Q: The target is a DUF2218 domain-containing protein from Microvirga, and the binder is an antibody Fv, with its heavy chain (HC) and light chain (LC) each numbered sequentially.

Target: MAALRSEASVGTLVPDRYLAQLCQHLSREVTATYSGREGRAEFGFGQCKLQTGRRALMLVVEAEDENSLARVQHIVSSYLKRSMWREKPTINWIRKSD

Starting design: VH: EVQLLESGGGLVQPGGSLRLSCAASGFTISSYEMSWVRQAPGKGLEWVSSISARFGFTYYADSVKGRFTISRDNSKNTLYLQMNSLRAEDTAVYYCARANPPSRGLGFPMDVWGQGTTVTVSS VL: QAVLTQPASLSASPGASASLTCTLRSGVSVRYRSVYWYQQKPGSPPQYLLRYYSDSIKQQGSGVPSRFSGSKDASANAGILLISGLQSEDEADYYCMIGYNGGSVFGGGTKLTVL

The predicted pose of the binder on its target:
Amino acid sequence: MAALRSEASVGTLVPDRYLAQLCQHLSREVTATYSGREGRAEFGFGQCKLQTGRRALMLVVEAEDENSLARVQHIVSSYLKRSMWREKPTINWIRKSD
Amino acid sequence: EVQLLESGGGLVQPGGSLRLSCAASGFTISSYEMSWVRQAPGKGLEWVSSISARFGFTYYADSVKGRFTISRDNSKNTLYLQMNSLRAEDTAVYYCARANPPSRGLGFPMDVWGQGTTVTVSS
Amino acid sequence: QAVLTQPASLSASPGASASLTCTLRSGVSVRYRSVYWYQQKPGSPPQYLLRYYSDSIKQQGSGVPSRFSGSKDASANAGILLISGLQSEDEADYYCMIGYNGGSVFGGGTKLTVL
Repeated sequence: MAALRSEASVGTLVPDRYLAQLCQHLSREVTATYSGREGRAEFGFGQCKLQTGRRALMLVVEAEDENSLARVQHIVSSYLKRSMWREKPTINWIRKSD
Repeated sequence: EVQLLESGGGLVQPGGSLRLSCAASGFTISSYEMSWVRQAPGKGLEWVSSISARFGFTYYADSVKGRFTISRDNSKNTLYLQMNSLRAEDTAVYYCARANPPSRGLGFPMDVWGQGTTVTVSS
Repeated sequence: QAVLTQPASLSASPGASASLTCTLRSGVSVRYRSVYWYQQKPGSPPQYLLRYYSDSIKQQGSGVPSRFSGSKDASANAGILLISGLQSEDEADYYCMIGYNGGSVFGGGTKLTVL
């Protein structure tokens, strides 16, 4: 079974802060956890993995169908834009081969 | 018995506003994705908006973005569609639909439909 | 260009089969998408028929006869609704739907006439 996958890298000087904020916000509604420089959220219809880099927050979203992938992308993007409102990030999702 | 009952349709001038309601019975509205689907006279179905189960994320067709707002009131078990800046092309029967939760994460069939409420936008 | 294209009409005889197509536009693949089908009779709201993702992942709507089935034609980038053993009550409008950009999109509908 092939999972659909998209990735984004969002530039920020405080990736640890936004990883924590995103996972904390999502955990009110879905299963979301984080530890150190990694995080994960389960939506039932898909999932998002997060990892901090030196000056970026790296995101991997996965789902079994196109619409579910789009929904995970939308949800994660919406939370990040709200958390990073001062930075006004552009989040570019890049489809990857499985 | 699972039922959906739409109300709030009527005649309104272009540029006006209207709020549609959809009363749900036989199930808890926040446990399901809920949708509005419209059908202009003599035309096909057009999806308008959805609100996701529990989390309440909202999605809109491009034709209504910025003008329409979907919401729900869980204490009244009721779905709403606030329609602003109405245009003649918004004239339609508006259906409320419940999407059954997906098996294995594969989308949401609209398995329960109301009878619809008619919105007419005319000068 | 419309995301989903359906022929406007189709006719078939009682007892025969009808194959209704739902073609996705270029750039929108049917491969990893469920195709949903709805039936609508005059004066009534739509009713869910079935969805098809693959032979192992499909769902019949409640009370929908097994003579209704779904499939895909990957080379045509299309979903297909097959109605076998046509009966007069199968005369209706048929809509396909897919999830699209987080929401949904319907095809334009096919009017099936049973002669």

How does this design sit on the target?

A: Its placement is uncertain, so no contacts can be reliably assigned. Structures and binding outcomes alike are computed, not measured, and reflect how a model judges each variant's interface.

Q: What does LC Y100→G do in CDR-L3?

A: It is predicted to impair binding. Glycine removes the aromatic ring and frees the backbone, but neither design has a dependable pose to show which matters.

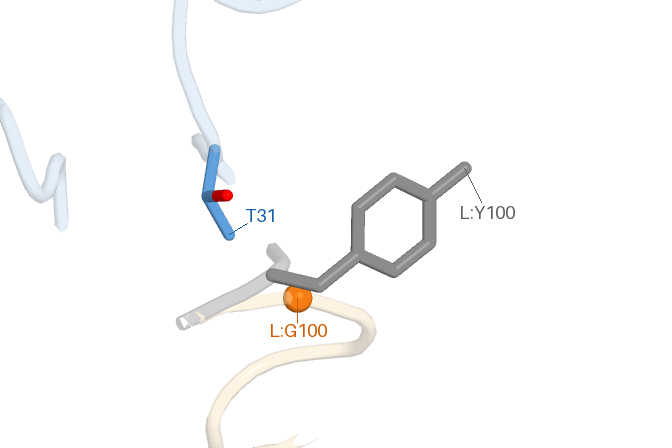
LC Y100→G near target T31, with the old binder laid onto the new pose, the old side chain gray, the new residue orange and target residues blue. The close-ups each come from a single predicted structure, whose polar contacts are dashed; a bond that most other predictions lack is treated as absent in the text.

Q: And HC F55→V, in CDR-H2?

A: That is a predicted loss against the start. Valine is still hydrophobic, though shorter and branched near the backbone. With the placement unresolved, no contact explains the result.

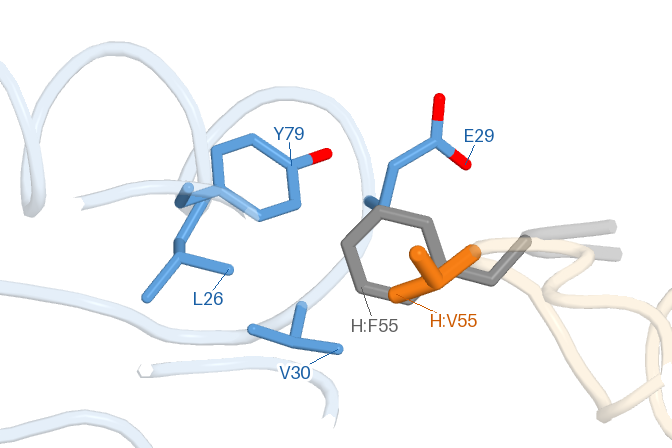
HC F55→V with target L26, E29, V30 and Y79.

Q: How about LC Y32→R in CDR-L1?

A: The change is predicted to impair binding. A flexible, positive side chain replaces an aromatic one, and its partners on the target are unclear.

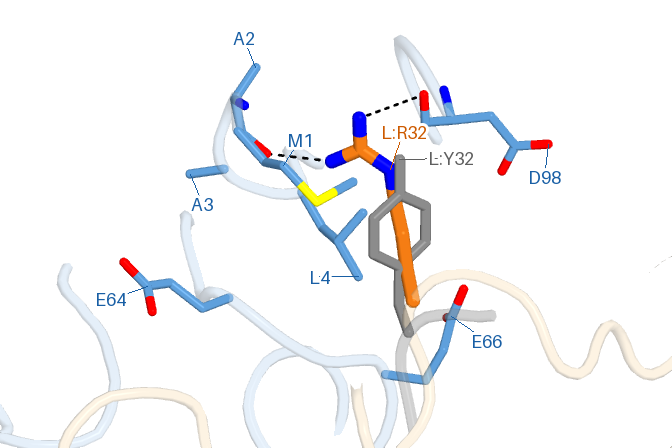
LC Y32→R with target residues including A3, L4, E66 and D98.

Q: What follows from HC Y59→Q in CDR-H2?

A: A predicted loss. Glutamine can still form hydrogen bonds but lacks tyrosine's flat packing face. The pose is too uncertain to confirm that as the cause.

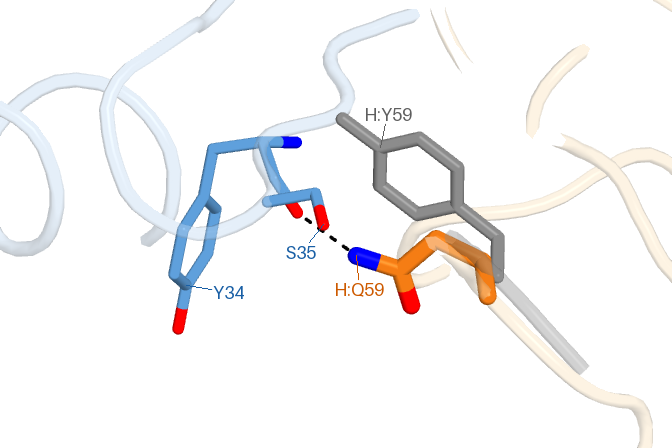
HC Y59→Q near target Y34 and S35, with the old binder laid onto the new pose.

Q: And LC N101→S in CDR-L3?

A: Shortening this polar side chain is predicted to impair binding. The antibody still has no settled position from which to read a reason.

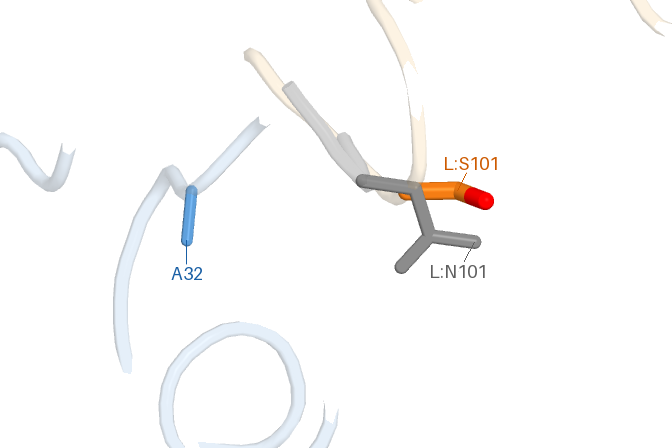
LC N101→S near target A32, with the old binder superposed on the new pose.

Q: What does HC F55→Y do?

A: It brings a predicted loss. Tyrosine only adds a hydroxyl to the ring, and where that group would lie is unresolved.

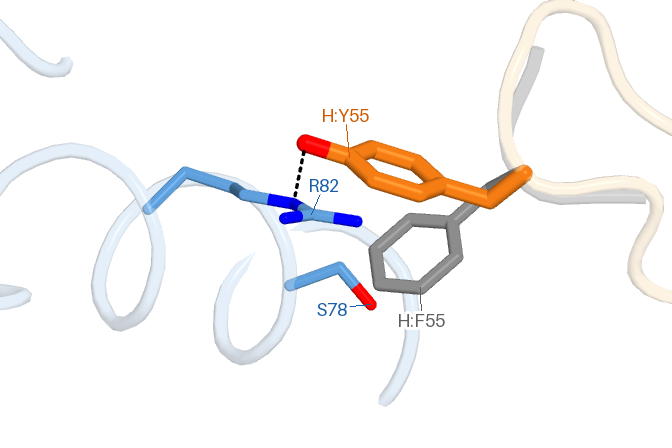
HC F55→Y near target S78 and R82, with the old binder laid onto the new pose.

Q: How does HC R104→E fare in CDR-H3?

A: The charge reversal is predicted to impair binding. Without a reliable pose, it cannot be tied to any charged target residue.

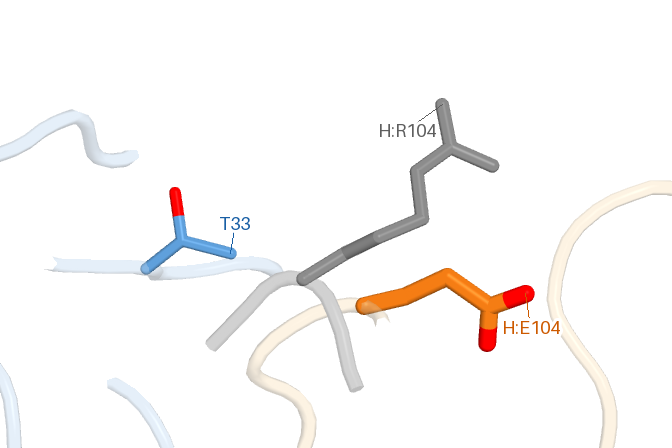
HC R104→E near target T33, with the old binder superposed on the new pose.

Q: And LC Y53→N in CDR-L2?

A: This is a predicted loss, so the start remains the running best. A small amide replaces a broad ring, and the interface stays undefined.

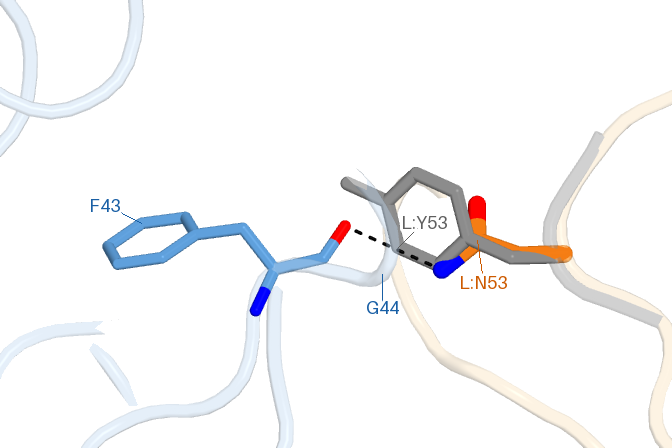
LC Y53→N near target F43 and G44, with the old binder laid onto the new pose.

Q: What about LC G102→L in CDR-L3?

A: It is predicted to improve binding greatly, and this variant becomes the running best. The antibody now takes a defined position. LC L102 lies against A70, R71 and H74 on a target helix, while its backbone hydrogen-bonds to target N67 and R71. Leucine offers a packing surface that glycine lacks and restricts the loop's flexibility, and either could help seat it.

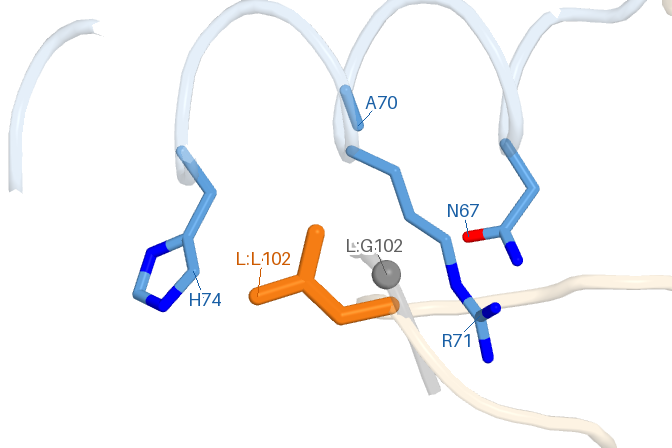
LC G102→L with target N67, A70, R71 and H74.

Q: With that leucine kept, what does LC Y100→T do?

A: It causes a large predicted loss. The tyrosine only grazes target N67, yet with threonine the whole placement becomes uncertain. So faint a contact does not explain that. Since glycine also fares poorly here, the ring may support the shape of CDR-L3.

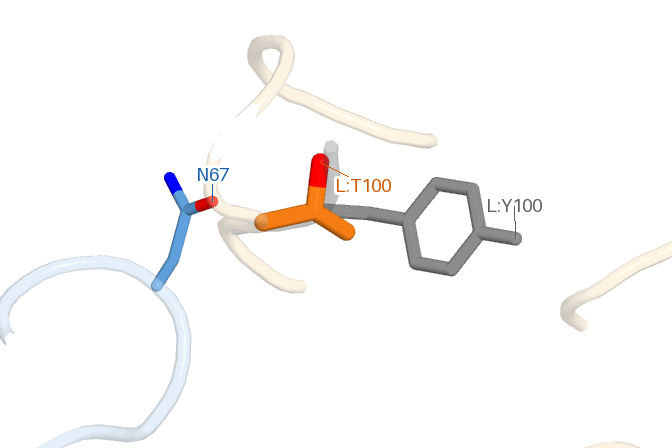
LC Y100→T near target N67, with the variant laid onto the earlier design's pose.

Q: And HC F57→T in CDR-H2?

A: That is a predicted gain, and it is carried forward. The phenylalanine rests against target I75, S78 and Y79, whereas threonine just brushes target H74. HC F55 also loses its contact with target Y79. Lost packing does not itself explain a gain, but the smaller residue may let the loop settle more comfortably.

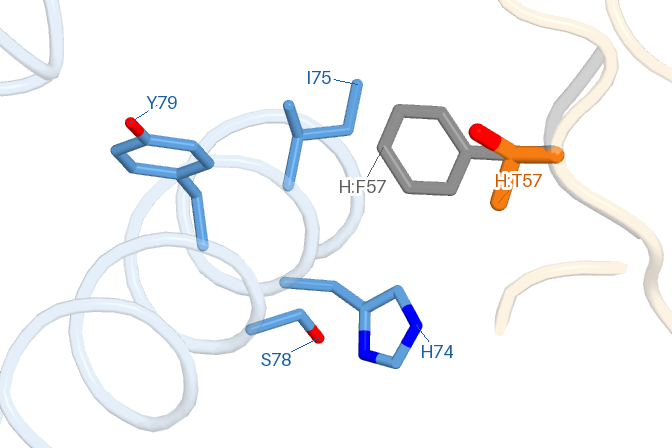
HC F57→T with target H74, I75, S78 and Y79.

Q: What happens with LC Y32→A?

A: It is predicted to impair binding severely. Alanine keeps the backbone-to-backbone hydrogen bond with target E66 and still meets target L4, but the contact with target A3 goes. Taken with the arginine variant, this suggests that an aromatic ring suits the surface near the target's N-terminus.

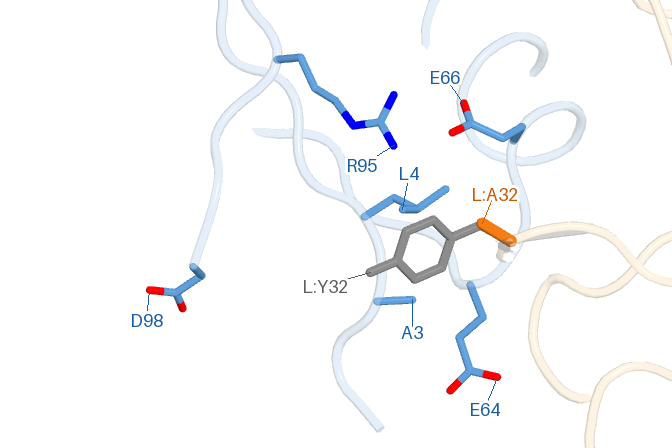
LC Y32→A with target residues including A3, L4, E66 and D98.

Q: How about HC E33→Y in CDR-H1?

A: The predicted loss is large. The glutamate forms a salt bridge with target R71, and with tyrosine the antibody no longer has a clear placement. The charge pair probably helps hold its orientation, which a bulky neutral ring would not do in the same way.

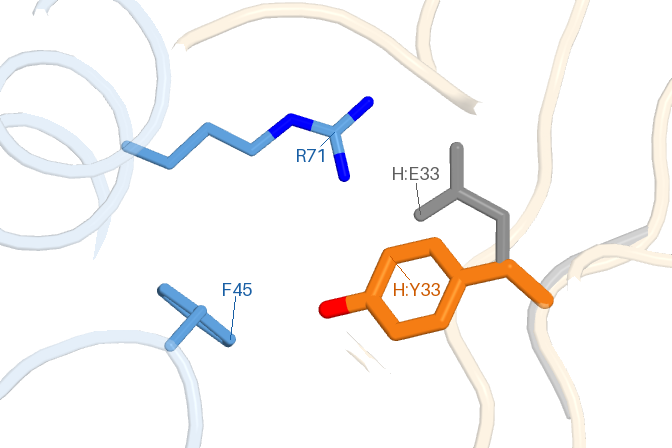
HC E33→Y near target F45 and R71, with the variant laid onto the earlier design's pose.

Q: And HC Y59→W?

A: Tryptophan is predicted to impair binding sharply. Both rings lie against target R71, so the contacts leave the difference unexplained. With glutamine also disfavored, the position may need something close to tyrosine's size and shape.

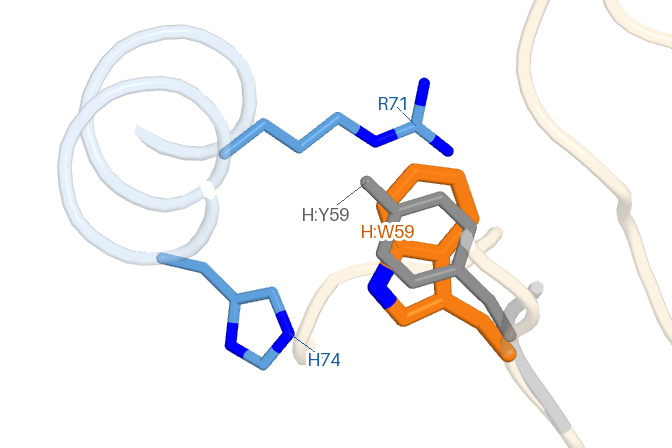
HC Y59→W with target R71 and H74.

Q: What does HC R104→V do?

A: Predicted binding is essentially unchanged, and the running best keeps arginine. Either residue only skims target G44 and E64. The positive charge seems dispensable here, although the earlier glutamate variant cautions against a negative one.

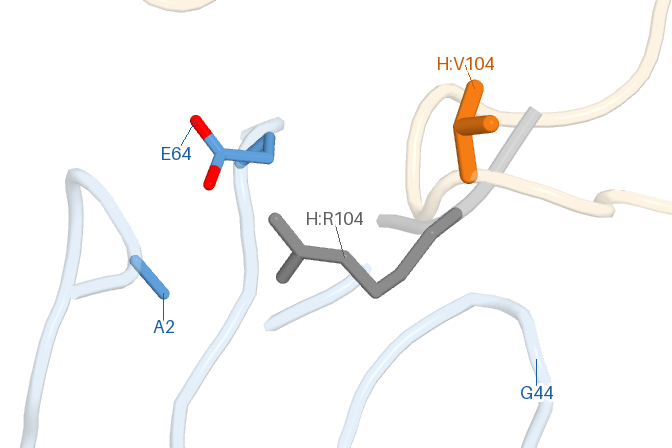
HC R104→V with target A2, G44 and E64.

Q: And its CDR-H3 neighbor, HC G105→A?

A: That gives a predicted loss. The glycine backbone hydrogen-bonds to the backbones of target G44, E64 and D65, while alanine makes only glancing contact with target G44 and F45. HC L106 picks up packing on target E64, but LC N101 loses its backbone hydrogen bond to target N67. Even a methyl group may obstruct the close approach or loop shape that glycine allows.

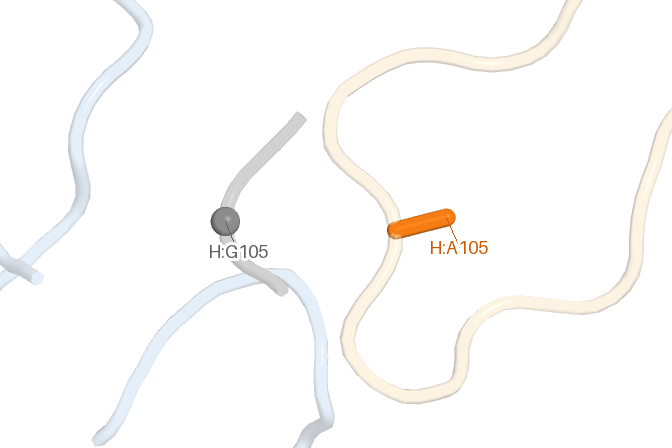
HC G105→A, with the old binder laid onto the new pose and no target residue near enough to draw.

Q: How does LC R33→G fare in CDR-L1?

A: It is predicted to impair binding heavily. Arginine lies against target E66, whereas glycine hardly reaches target D65. The effect spreads: LC S34 loses its backbone hydrogen bond to target D65, LC Y32 leaves target A3, and LC Y53 leaves target E64. LC Y53 and LC I57 now meet target M1. The arginine plausibly keeps the light chain aligned along this acidic stretch.

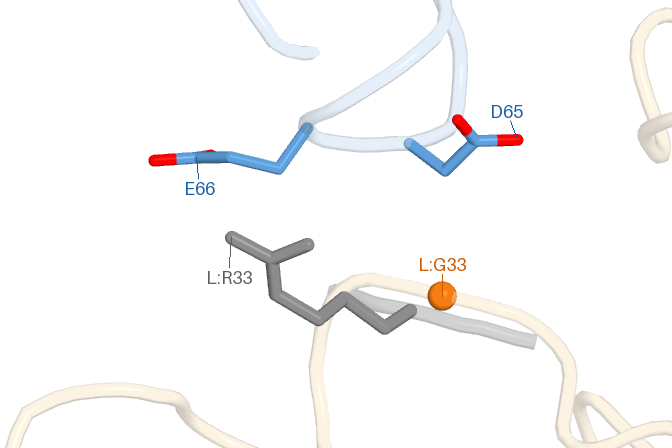
LC R33→G with target D65 and E66.

Q: What about HC F55→L?

A: It yields a predicted gain and becomes the running best. Leucine keeps phenylalanine's contacts with target L26, E29, V30 and F43, and also reaches target I75. Its shape may fit this largely hydrophobic patch better than a flat ring. Valine may be too short and tyrosine too bulky or polar, though both of those changes belong to the uncertainly placed starting design.

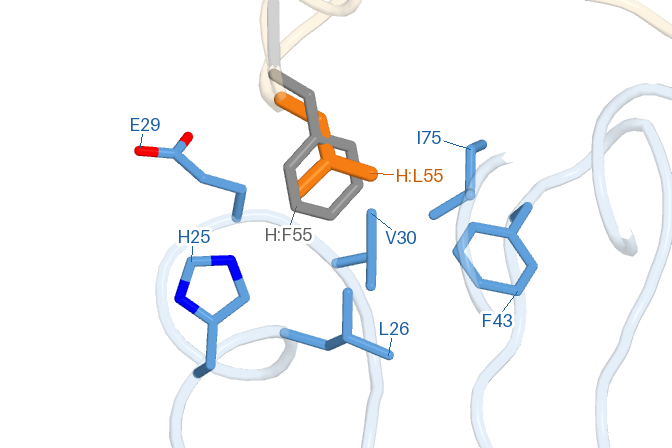
HC F55→L with target H25, L26, E29, V30, F43 and I75.

Q: Which design comes out best overall?

A: The one combining LC G102→L, HC F57→T and HC F55→L. It shows a large predicted gain over the start and has a confidently modelled interface.

Final design: VH: EVQLLESGGGLVQPGGSLRLSCAASGFTISSYEMSWVRQAPGKGLEWVSSISARLGTTYYADSVKGRFTISRDNSKNTLYLQMNSLRAEDTAVYYCARANPPSRGLGFPMDVWGQGTTVTVSS VL: QAVLTQPASLSASPGASASLTCTLRSGVSVRYRSVYWYQQKPGSPPQYLLRYYSDSIKQQGSGVPSRFSGSKDASANAGILLISGLQSEDEADYYCMIGYNLGSVFGGGTKLTVL

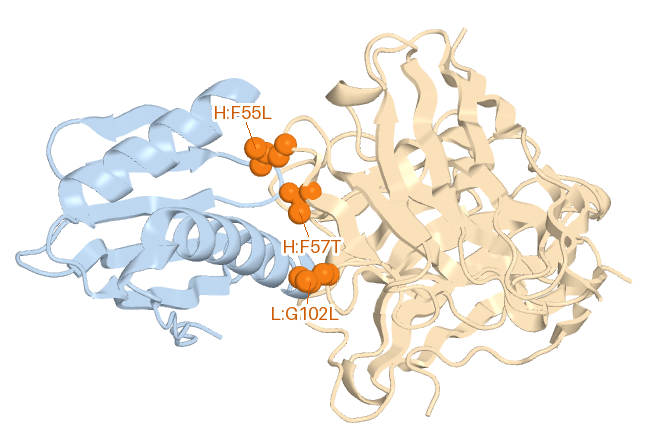
The whole final complex, with the target pale blue, the binder pale orange and the side chains that differ from the start as orange spheres.

Q: What does this target want from a binder?

A: Along the target helix carrying N67, R71 and H74, the predictions favor leucine at LC 102 for packing, with the CDR-L3 backbone hydrogen-bonding to N67. They favor flanking target R71 with an acid at HC 33 and tyrosine at HC 59. The patch around target L26, V30, F43 and I75 suits leucine at HC 55, with threonine preferred to phenylalanine at HC 57.

At the target's G44 and F45 loop, glycine at HC 105 allows backbone pairing, while HC P102 and HC F108 cover F45. The acidic target stretch from E64 to E66 is met by tyrosines at LC 32 and LC 53, arginine at LC 33 and the backbone of LC S34.

The predictions argue against trimming those light-chain tyrosines or that arginine, shrinking LC Y100 or LC N101, enlarging HC Y59 or HC G105, and giving up the HC E33 salt bridge. HC 104 tolerates valine as well as arginine, but an acid there is best avoided.